The target was the anti-sigma F factor antagonist.

Target sequence: MLHYEIQGDSLIIYIKDELDHHAVTYLRETSDRLIEAGNVKNIVFDFKDVSFMDSSGIGLIMGRYKKVMFIGGKAAVTNVGNAVDRIFKISGLYKIIEKYDTIQEALYENRI

Starting nanobody (VHH), numbered sequentially along the chain: EVQLVESGGGLVQAGGSLRLSCVASGITISSDSLAWYRQPPGNERDWVATIKGDETLYADSVKGRFTVSRDNAKNTLYLQMNSLEPEDTATYYCWDIDDIIWGQGTLVTVSS

The predicted pose of the binder on its target:
């Protein structure tokens, strides 16, 4: 089940279980629709419940970063577990997005 | 003035091999973290491989088939791609993670 919420102009996506190619397709379509509707400027991906991620998850995040950056927004990840954190470090993703411990920190610092 | 230029892409049959090059000018890449990304047609850029110092790391989808390396004397990053599959069809980009610089890409097409 896809969970998201909007707080102000920030979209928060709660990723569940596995972030594989199939899940990425659903999340891409949903996030694009919400950003294009014009009420979302920033995006936060919450990884608290993520058990697995393949390389397409990096593409999802980087693509969404690109979309929100064009409209002056920011992208962030929260609650990143050790395995995913290593992938984000070695892929270079942290050079363009921020990591925060909690969603509230992301919303405040991204001010988002 | 600062550039990364990829080359070596082309059309290859499944099972074949290609070697991509990424030549840097205006910067020195010898101590940088460097990555290859790829963007399949109609999709997002996905992480492929990273080299940092003597360490190399690979996405699961290419592990065992692709090898990243660099030649510091030539200021060049390489990607050796073996056992190519149609799913490897993409524009391949090199990225100097530390200086946040992308190349323009080189197209690889793998036919069945």
């Amino acid at each position: 089940m896809l969970h998201y919420e909007i707080q102000g102009d920030s979209l928060i996506i709660y990723i569940k279980d596995e972030l594989d190619h199939h899940a990425v397709t659903y999340l891409r379509e949903t996030s694009d629709r919400l950003i294009e509707a014009g009420n979302v400027k920033n995006i936060v991906f919450d990884f608290k419940d993520v058990s697995f991620m393949d390389s397409s998850g990096i593409g999802l995040i980087m693509g969404r970063y690109k979309k929100v950056m064009f409209i002056g927004g920011k992208a962030a990840v929260t609650n990143v577990g050790n395995a995913v954190d290593r992938i984000f470090k070695i892929s270079g993703l942290y050079k363009i997005i921020e990591k925060y411990d909690t969603i509230q920190e992301a919303l405040y610092e991204n001010r988002i | 003035e600062v550039q990364l230029v990829e080359s070596g892409g082309g059309l290859v049959q499944a099972g074949g091999s290609l070697r991509l090059s990424c030549v840097a000018s205006g910067i020195t890449i010898s101590s940088d973290s460097l990555a290859w990304y790829r963007q399949p047609p109609g999709n997002e850029r996905d992480w492929v491989a990273t080299i940092k110092g003597d360490e190399t790391l690979y996405a699961d989808s290419v592990k065992g088939r692709f090898t990243v390396s660099r030649d510091n004397a030539k200021n060049t990053l390489y990607l050796q791609m073996n056992s190519l599959e149609p799913e490897d069809t993409a524009t391949y980009y090199c990225w100097d993670i530390d200086d946040i610089i992308w190349g323009q890409g080189t197209l690889v097409t793998v036919s069945s």

All structures and binding outcomes described here were computed, and none was measured.

## Mutant 1: position 59

One replacement was made in the binder: A to V at position 59. The predicted outcome for binding was a large decline. A59, in CDR2, had only grazed target S55, and with valine no reliable binding pose emerged. So slight a contact did not explain the loss, though valine's branching next to the backbone may have fitted poorly. The starting sequence remained the working design.

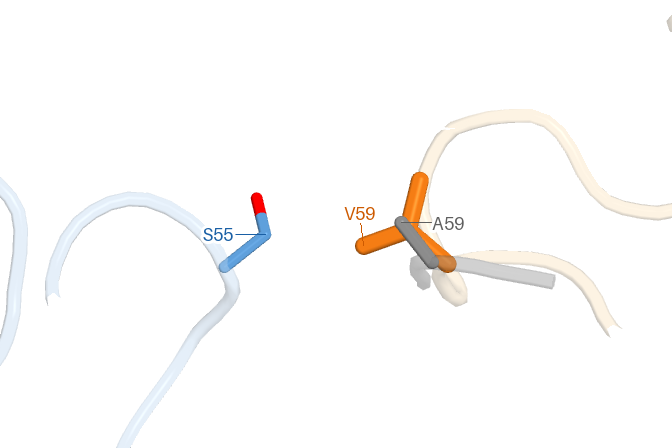
A to V at position 59 near target S55, with the old side chain in gray, the new one in orange and the target in blue. Dashes in these pictures mark polar contacts in a single prediction; some don't hold up in repeat predictions, and the text doesn't count them.

## Mutant 2: position 59

As a variant of the working design, A to Y at position 59 was predicted to bind about equally well. Tyrosine lay against target D54 and S55, where alanine had just reached S55. There appeared to be room for a large ring, but the added contact brought no clear benefit, and A59 was kept.

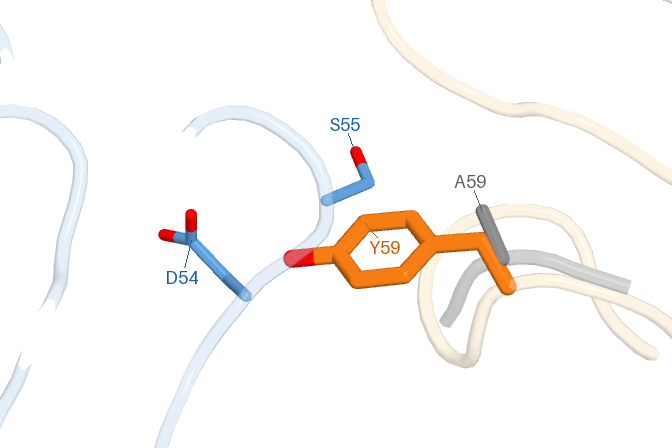
A to Y at position 59, with target D54 and S55.

## Mutant 3: position 50

T to N at position 50: a worse binder in the prediction. T50, in CDR2, had hydrogen-bonded to the backbone of target I90 while also packing against that residue. The mutant could not be placed confidently on the target. Asparagine can form hydrogen bonds, but its longer reach and lack of a methyl group may have spoiled this double role. T50 stayed.

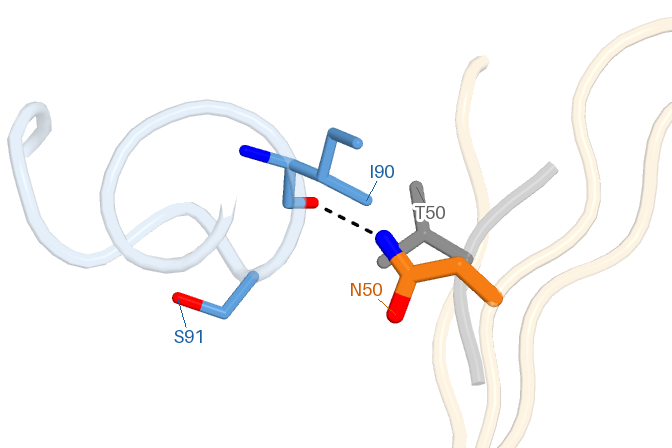
T to N at position 50, with target I90 and S91.

## Mutant 4: position 100

I to M at position 100, binder against the target: a predicted improvement on the working design. Both side chains at this CDR3 position rested against target K95, so no new partner accounted for the gain. Flexible, unbranched methionine may have settled more easily along the hydrocarbon part of the lysine. M100 was carried forward.

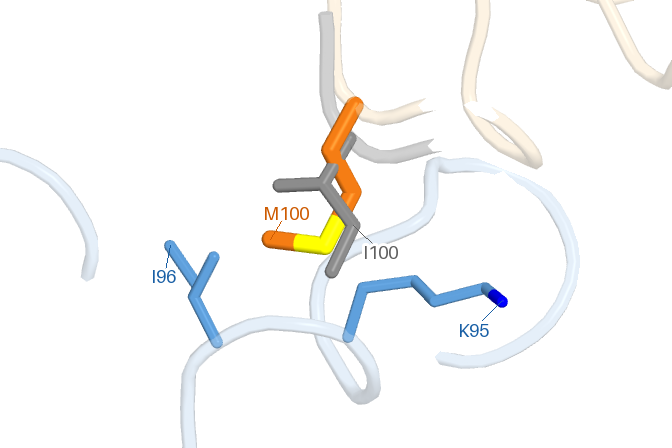
I to M at position 100, with target K95 and I96.

## Mutant 5: positions 50, 97 and 100

Three replacements were made: T to S at position 50, I to L at position 97 and M to L at position 100. The computed outcome for binding was a decline.

In the working design, T50 had engaged target I90, I97 target G92 and K95, and M100 target K95. The mutant took up a different pose. S50 touched target F70 and hydrogen-bonded to its backbone, L97 met target M69 and F70, and L100 met target Y65. Each replacement was conservative, which suggested that the original fit depended on exact shape. None could be blamed individually, and none was kept.

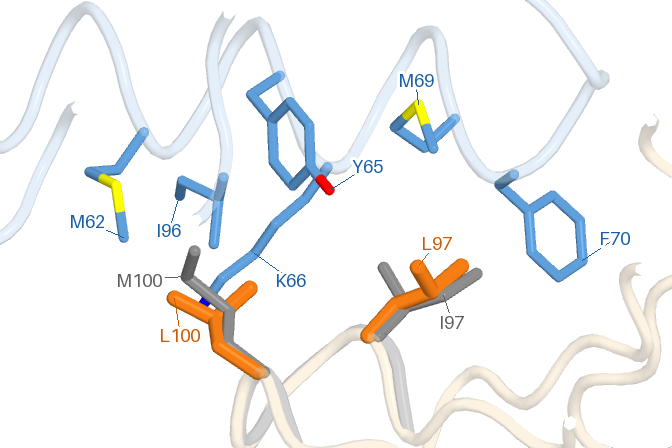
I to L at position 97 and M to L at position 100, with the old binder laid onto the new pose near target Y65, M69 and F70.

## Mutant 6: position 98

The variant with D to E at position 98 was modelled as a weaker binder. D98, in CDR3, had formed a salt bridge with target K95 in the starting design, but only brushed it in the working design. Glutamate offered the same charge with more reach, yet its contact was just as marginal. The contacts left the decline unexplained, and D98 stayed.

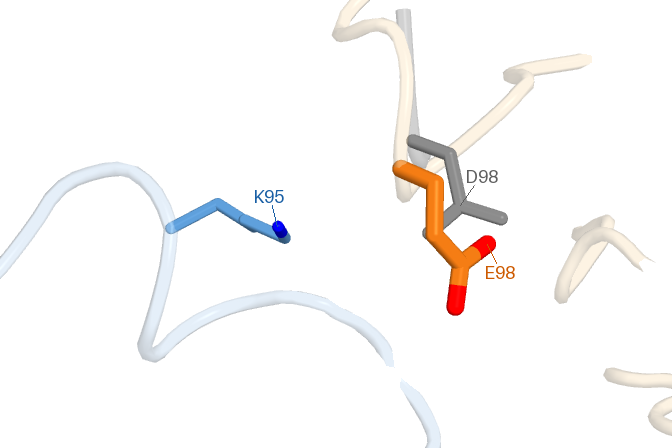
D to E at position 98, with target K95.

## Mutant 7: positions 50, 57 and 100

T to D at position 50, L to V at position 57 and M to A at position 100: a far worse predicted binder. T50 and L57 had both leaned on target I90, and M100 on target K95, whereas the mutant had no dependable pose. A charge beside the nonpolar isoleucine could have been costly, as could shortening two packing side chains, but the effects were not separated. All three were dropped.

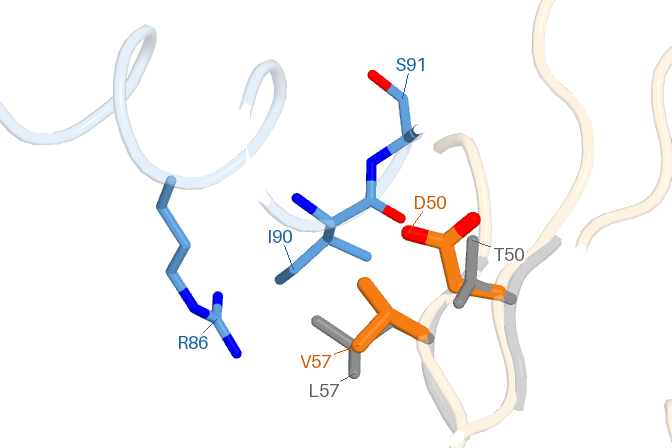
T to D at position 50 and L to V at position 57, laid onto the earlier pose beside target R86, I90 and S91.

## Mutant 8: position 57

L to Y at position 57, modelled against the target: an improvement on the working design. This CDR2 residue packed against target I90 both before and after. The broad, flat ring plausibly covered the isoleucine better than leucine had. Y57 joined M100 in the working design.

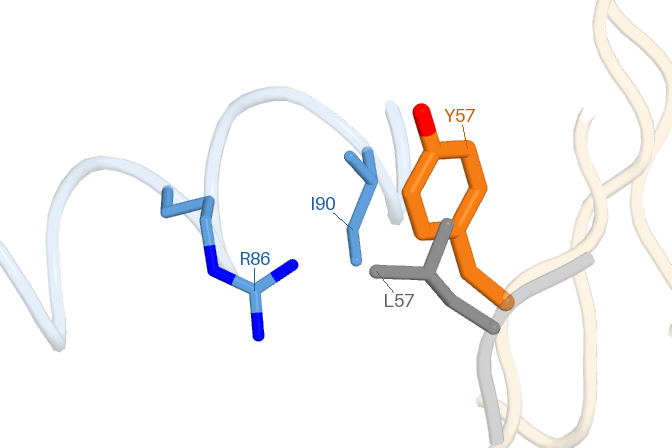
L to Y at position 57, with target R86 and I90.

## Mutant 9: position 98

The binder received one replacement: D to S at position 98. Predicted binding was essentially unchanged. Serine, like aspartate, made only glancing contact with target K95. Removing the negative charge at no evident cost suggested that attraction to this lysine was contributing little. The working design retained D98.

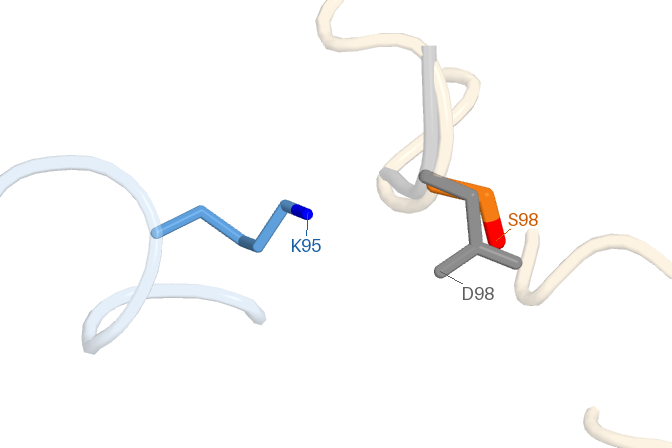
D to S at position 98, with target K95.

## Mutant 10: positions 57, 98 and 99

The variant combining Y to F at position 57, D to T at position 98 and D to N at position 99 was predicted to be a stronger binder.

F57 preserved the ring's contact with target I90 while shedding the hydroxyl. T98 made a backbone hydrogen bond with target K95, which D98 had scarcely reached. Binder position 99 had no consistent target contact as either residue. A less polar ring, the new bond or the loss of two negative charges from CDR3 might have helped, but this mutant could not distinguish among them. All three replacements were carried forward.

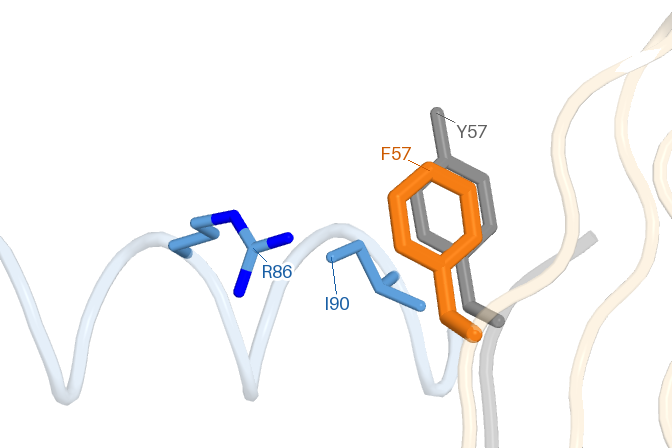
Y to F at position 57, with target R86 and I90.

## Mutant 11: position 97

I to Q at position 97: a much worse binder by computation. I97 had sat against target G92 and K95, and glutamine yielded no convincing complex. Glycine leaves the backbone open to close packing, and together with the lysine's carbon chain it probably suited a compact nonpolar side chain better than a flexible amide. I97 was retained.

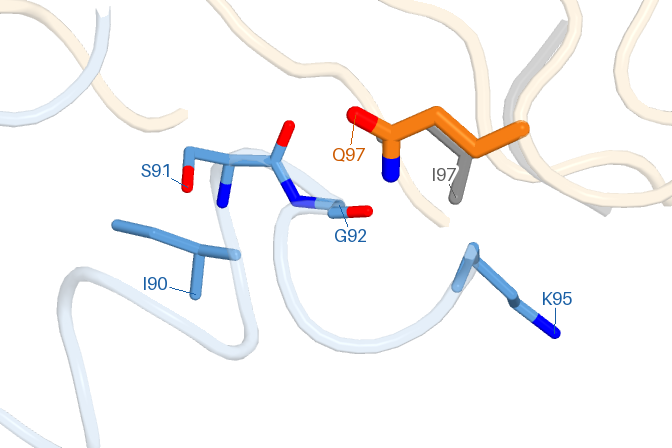
I to Q at position 97, with target I90, S91, G92 and K95.

## Mutant 12: positions 50, 57 and 97

T to F at position 50, F to R at position 57 and I to T at position 97, against the target: a large predicted regression from the working design. T50 and F57 had held target I90, and I97 had covered target G92 and K95. The mutant's placement was uncertain. Bulk without a hydroxyl at 50, charge at 57 and a smaller polar residue at 97 were all possible causes. The set was discarded.

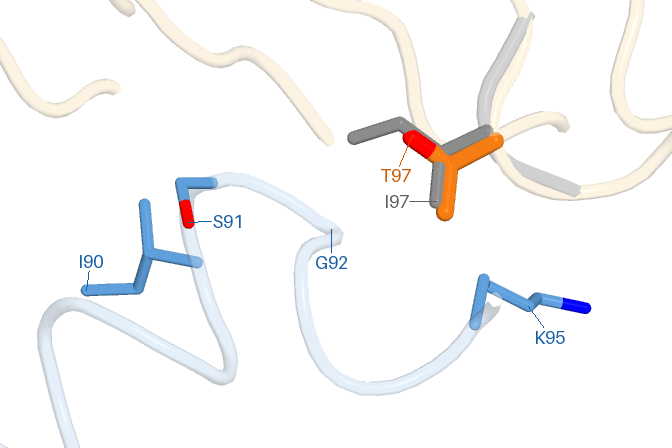
I to T at position 97, laid onto the earlier pose beside target I90, S91, G92 and K95.

## Mutant 13: position 97

A single replacement was made: I to P at position 97. The expected outcome for binding was a steep decline. Proline still touched target G92 and K95, so the contact partners did not explain the result. Its ring restricts the backbone and removes an amide hydrogen, which may have strained CDR3. I97 again stayed.

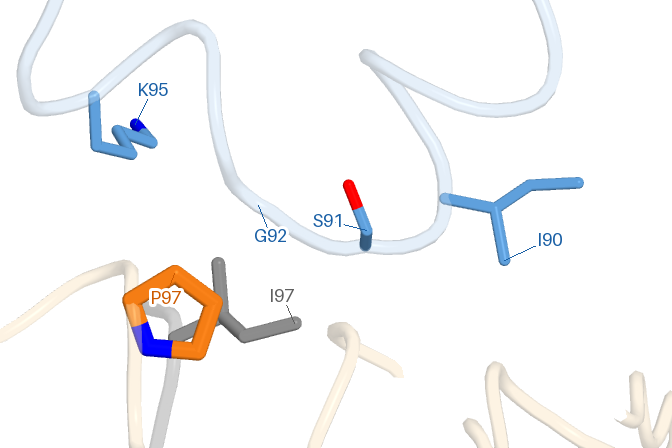
I to P at position 97, with target I90, S91, G92 and K95.

## Mutant 14: position 57

As a variant of the working design, F to L at position 57 was computed to be a far weaker binder. This restored the starting residue, which met target I90 as phenylalanine had. Together with mutant 8, the result suggested that an aromatic face served this contact better than a branched aliphatic chain. F57 was kept.

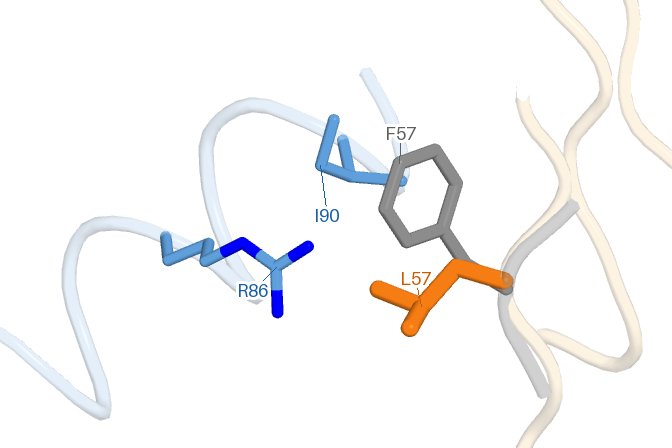
F to L at position 57, with target R86 and I90.

## Mutant 15: positions 50, 95 and 98

T to G at position 50, W to Y at position 95 and T to V at position 98: a far worse binder in the model. Previously, T50 had bonded to the backbone of target I90, W95 in CDR3 had lain over target G92, and T98 had made its backbone hydrogen bond with target K95. No trustworthy pose was found afterward. Losing the side chain at 50 or shrinking the ring at 95 might have loosened the fit, though valine could not be cleared. None was adopted.

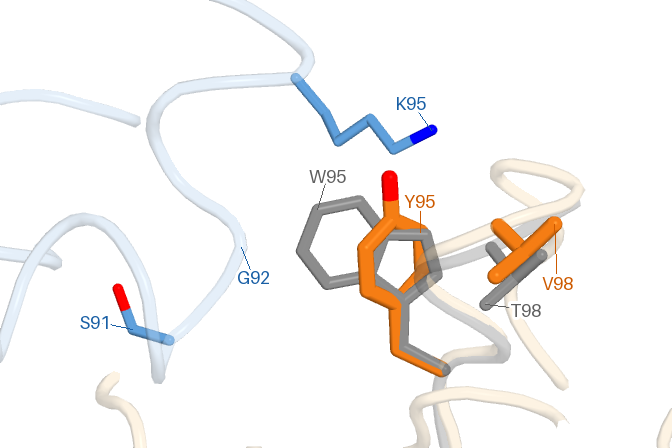
W to Y at position 95 and T to V at position 98, laid onto the earlier pose beside target S91, G92 and K95.

## Mutant 16: position 98

T to D at position 98, binder against the target: no appreciable predicted change from the working design. The backbone hydrogen bond with target K95 gave way to a faint contact, so that bond appeared dispensable. The gain in mutant 10 therefore more likely came from F57, N99 or both. T98 remained in place.

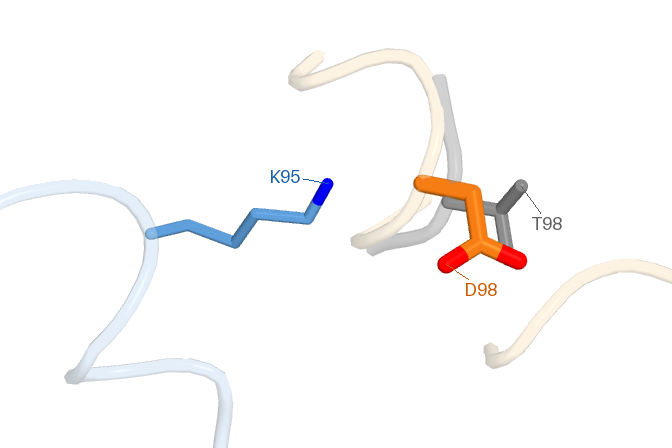
T to D at position 98, with target K95.

## Mutant 17: positions 50, 57 and 95

Three replacements were made together: T to L at position 50, F to V at position 57 and W to N at position 95. The predicted outcome for binding was a large decline. The binder lost the hydroxyl and the ring that had engaged target I90, along with the indole over target G92, and could no longer be positioned with confidence. Any of these losses could have contributed. The working design was left as it was.

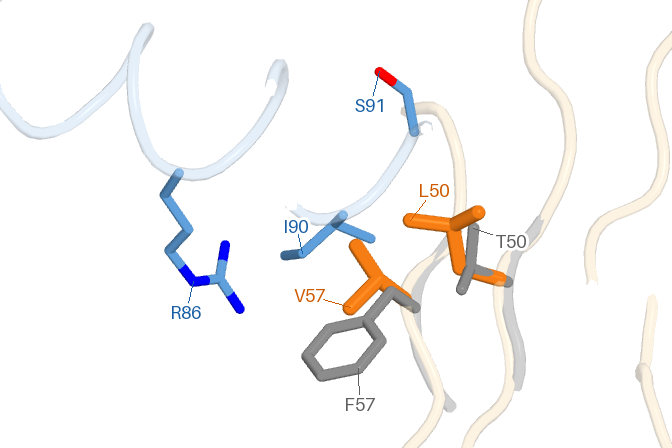
T to L at position 50 and F to V at position 57, laid onto the earlier pose beside target R86, I90 and S91.

## The final design

The best design was mutant 10, which was predicted to bind far better than the start, with moderate confidence in its modelled interface. Its net replacements were L to F at position 57, D to T at position 98, D to N at position 99 and I to M at position 100.

Final sequence: EVQLVESGGGLVQAGGSLRLSCVASGITISSDSLAWYRQPPGNERDWVATIKGDETFYADSVKGRFTVSRDNAKNTLYLQMNSLEPEDTATYYCWDITNMIWGQGTLVTVSS

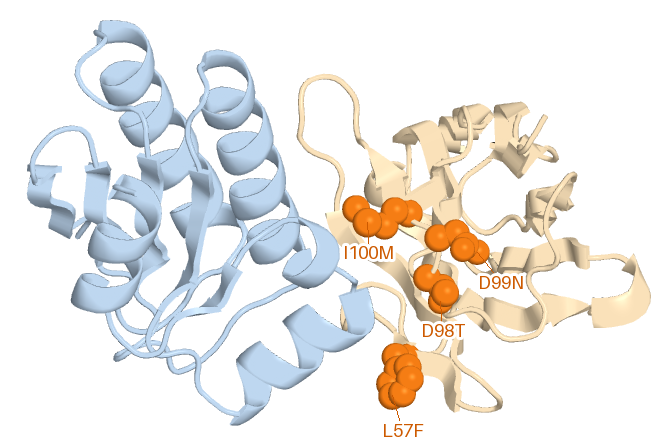
The whole final complex, with the target in pale blue, the binder in pale orange and the side chains that differ from the start as orange spheres.

## What the predictions favored

At target I90, the predictions favored threonine at binder position 50, supplying both packing and a hydrogen bond to the target backbone, and an aromatic ring at position 57. At target G92 and K95, they favored nonpolar packing from CDR3, with isoleucine at 97 and methionine at 100. Binder W95 also covered target G92, although it was only ever replaced alongside other residues.

The framework supplied the rest of the modelled interface. Binder Y37, W47 and W102 presented aromatic surfaces to a largely nonpolar patch of target I58, M62, I87, I90 and S91, and Y37 hydrogen-bonded to the backbone of target S91. Binder N43 hydrogen-bonded to target R28, E44 lay against target G59 and formed a salt bridge with target R64, and D46 touched target S56. These positions were never varied, so their preferences remained untested.

Binder position 98 accepted aspartate, serine or threonine, though glutamate fared worse, and position 59 accepted alanine or tyrosine but not valine. The predictions also argued against asparagine at 50, leucine at 57, glutamine or proline at 97, and every tested combination that replaced T50. Overall, they favored preserving that threonine's hydrogen bond and fitting aromatic or nonpolar side chains closely against the target from I90 to K95.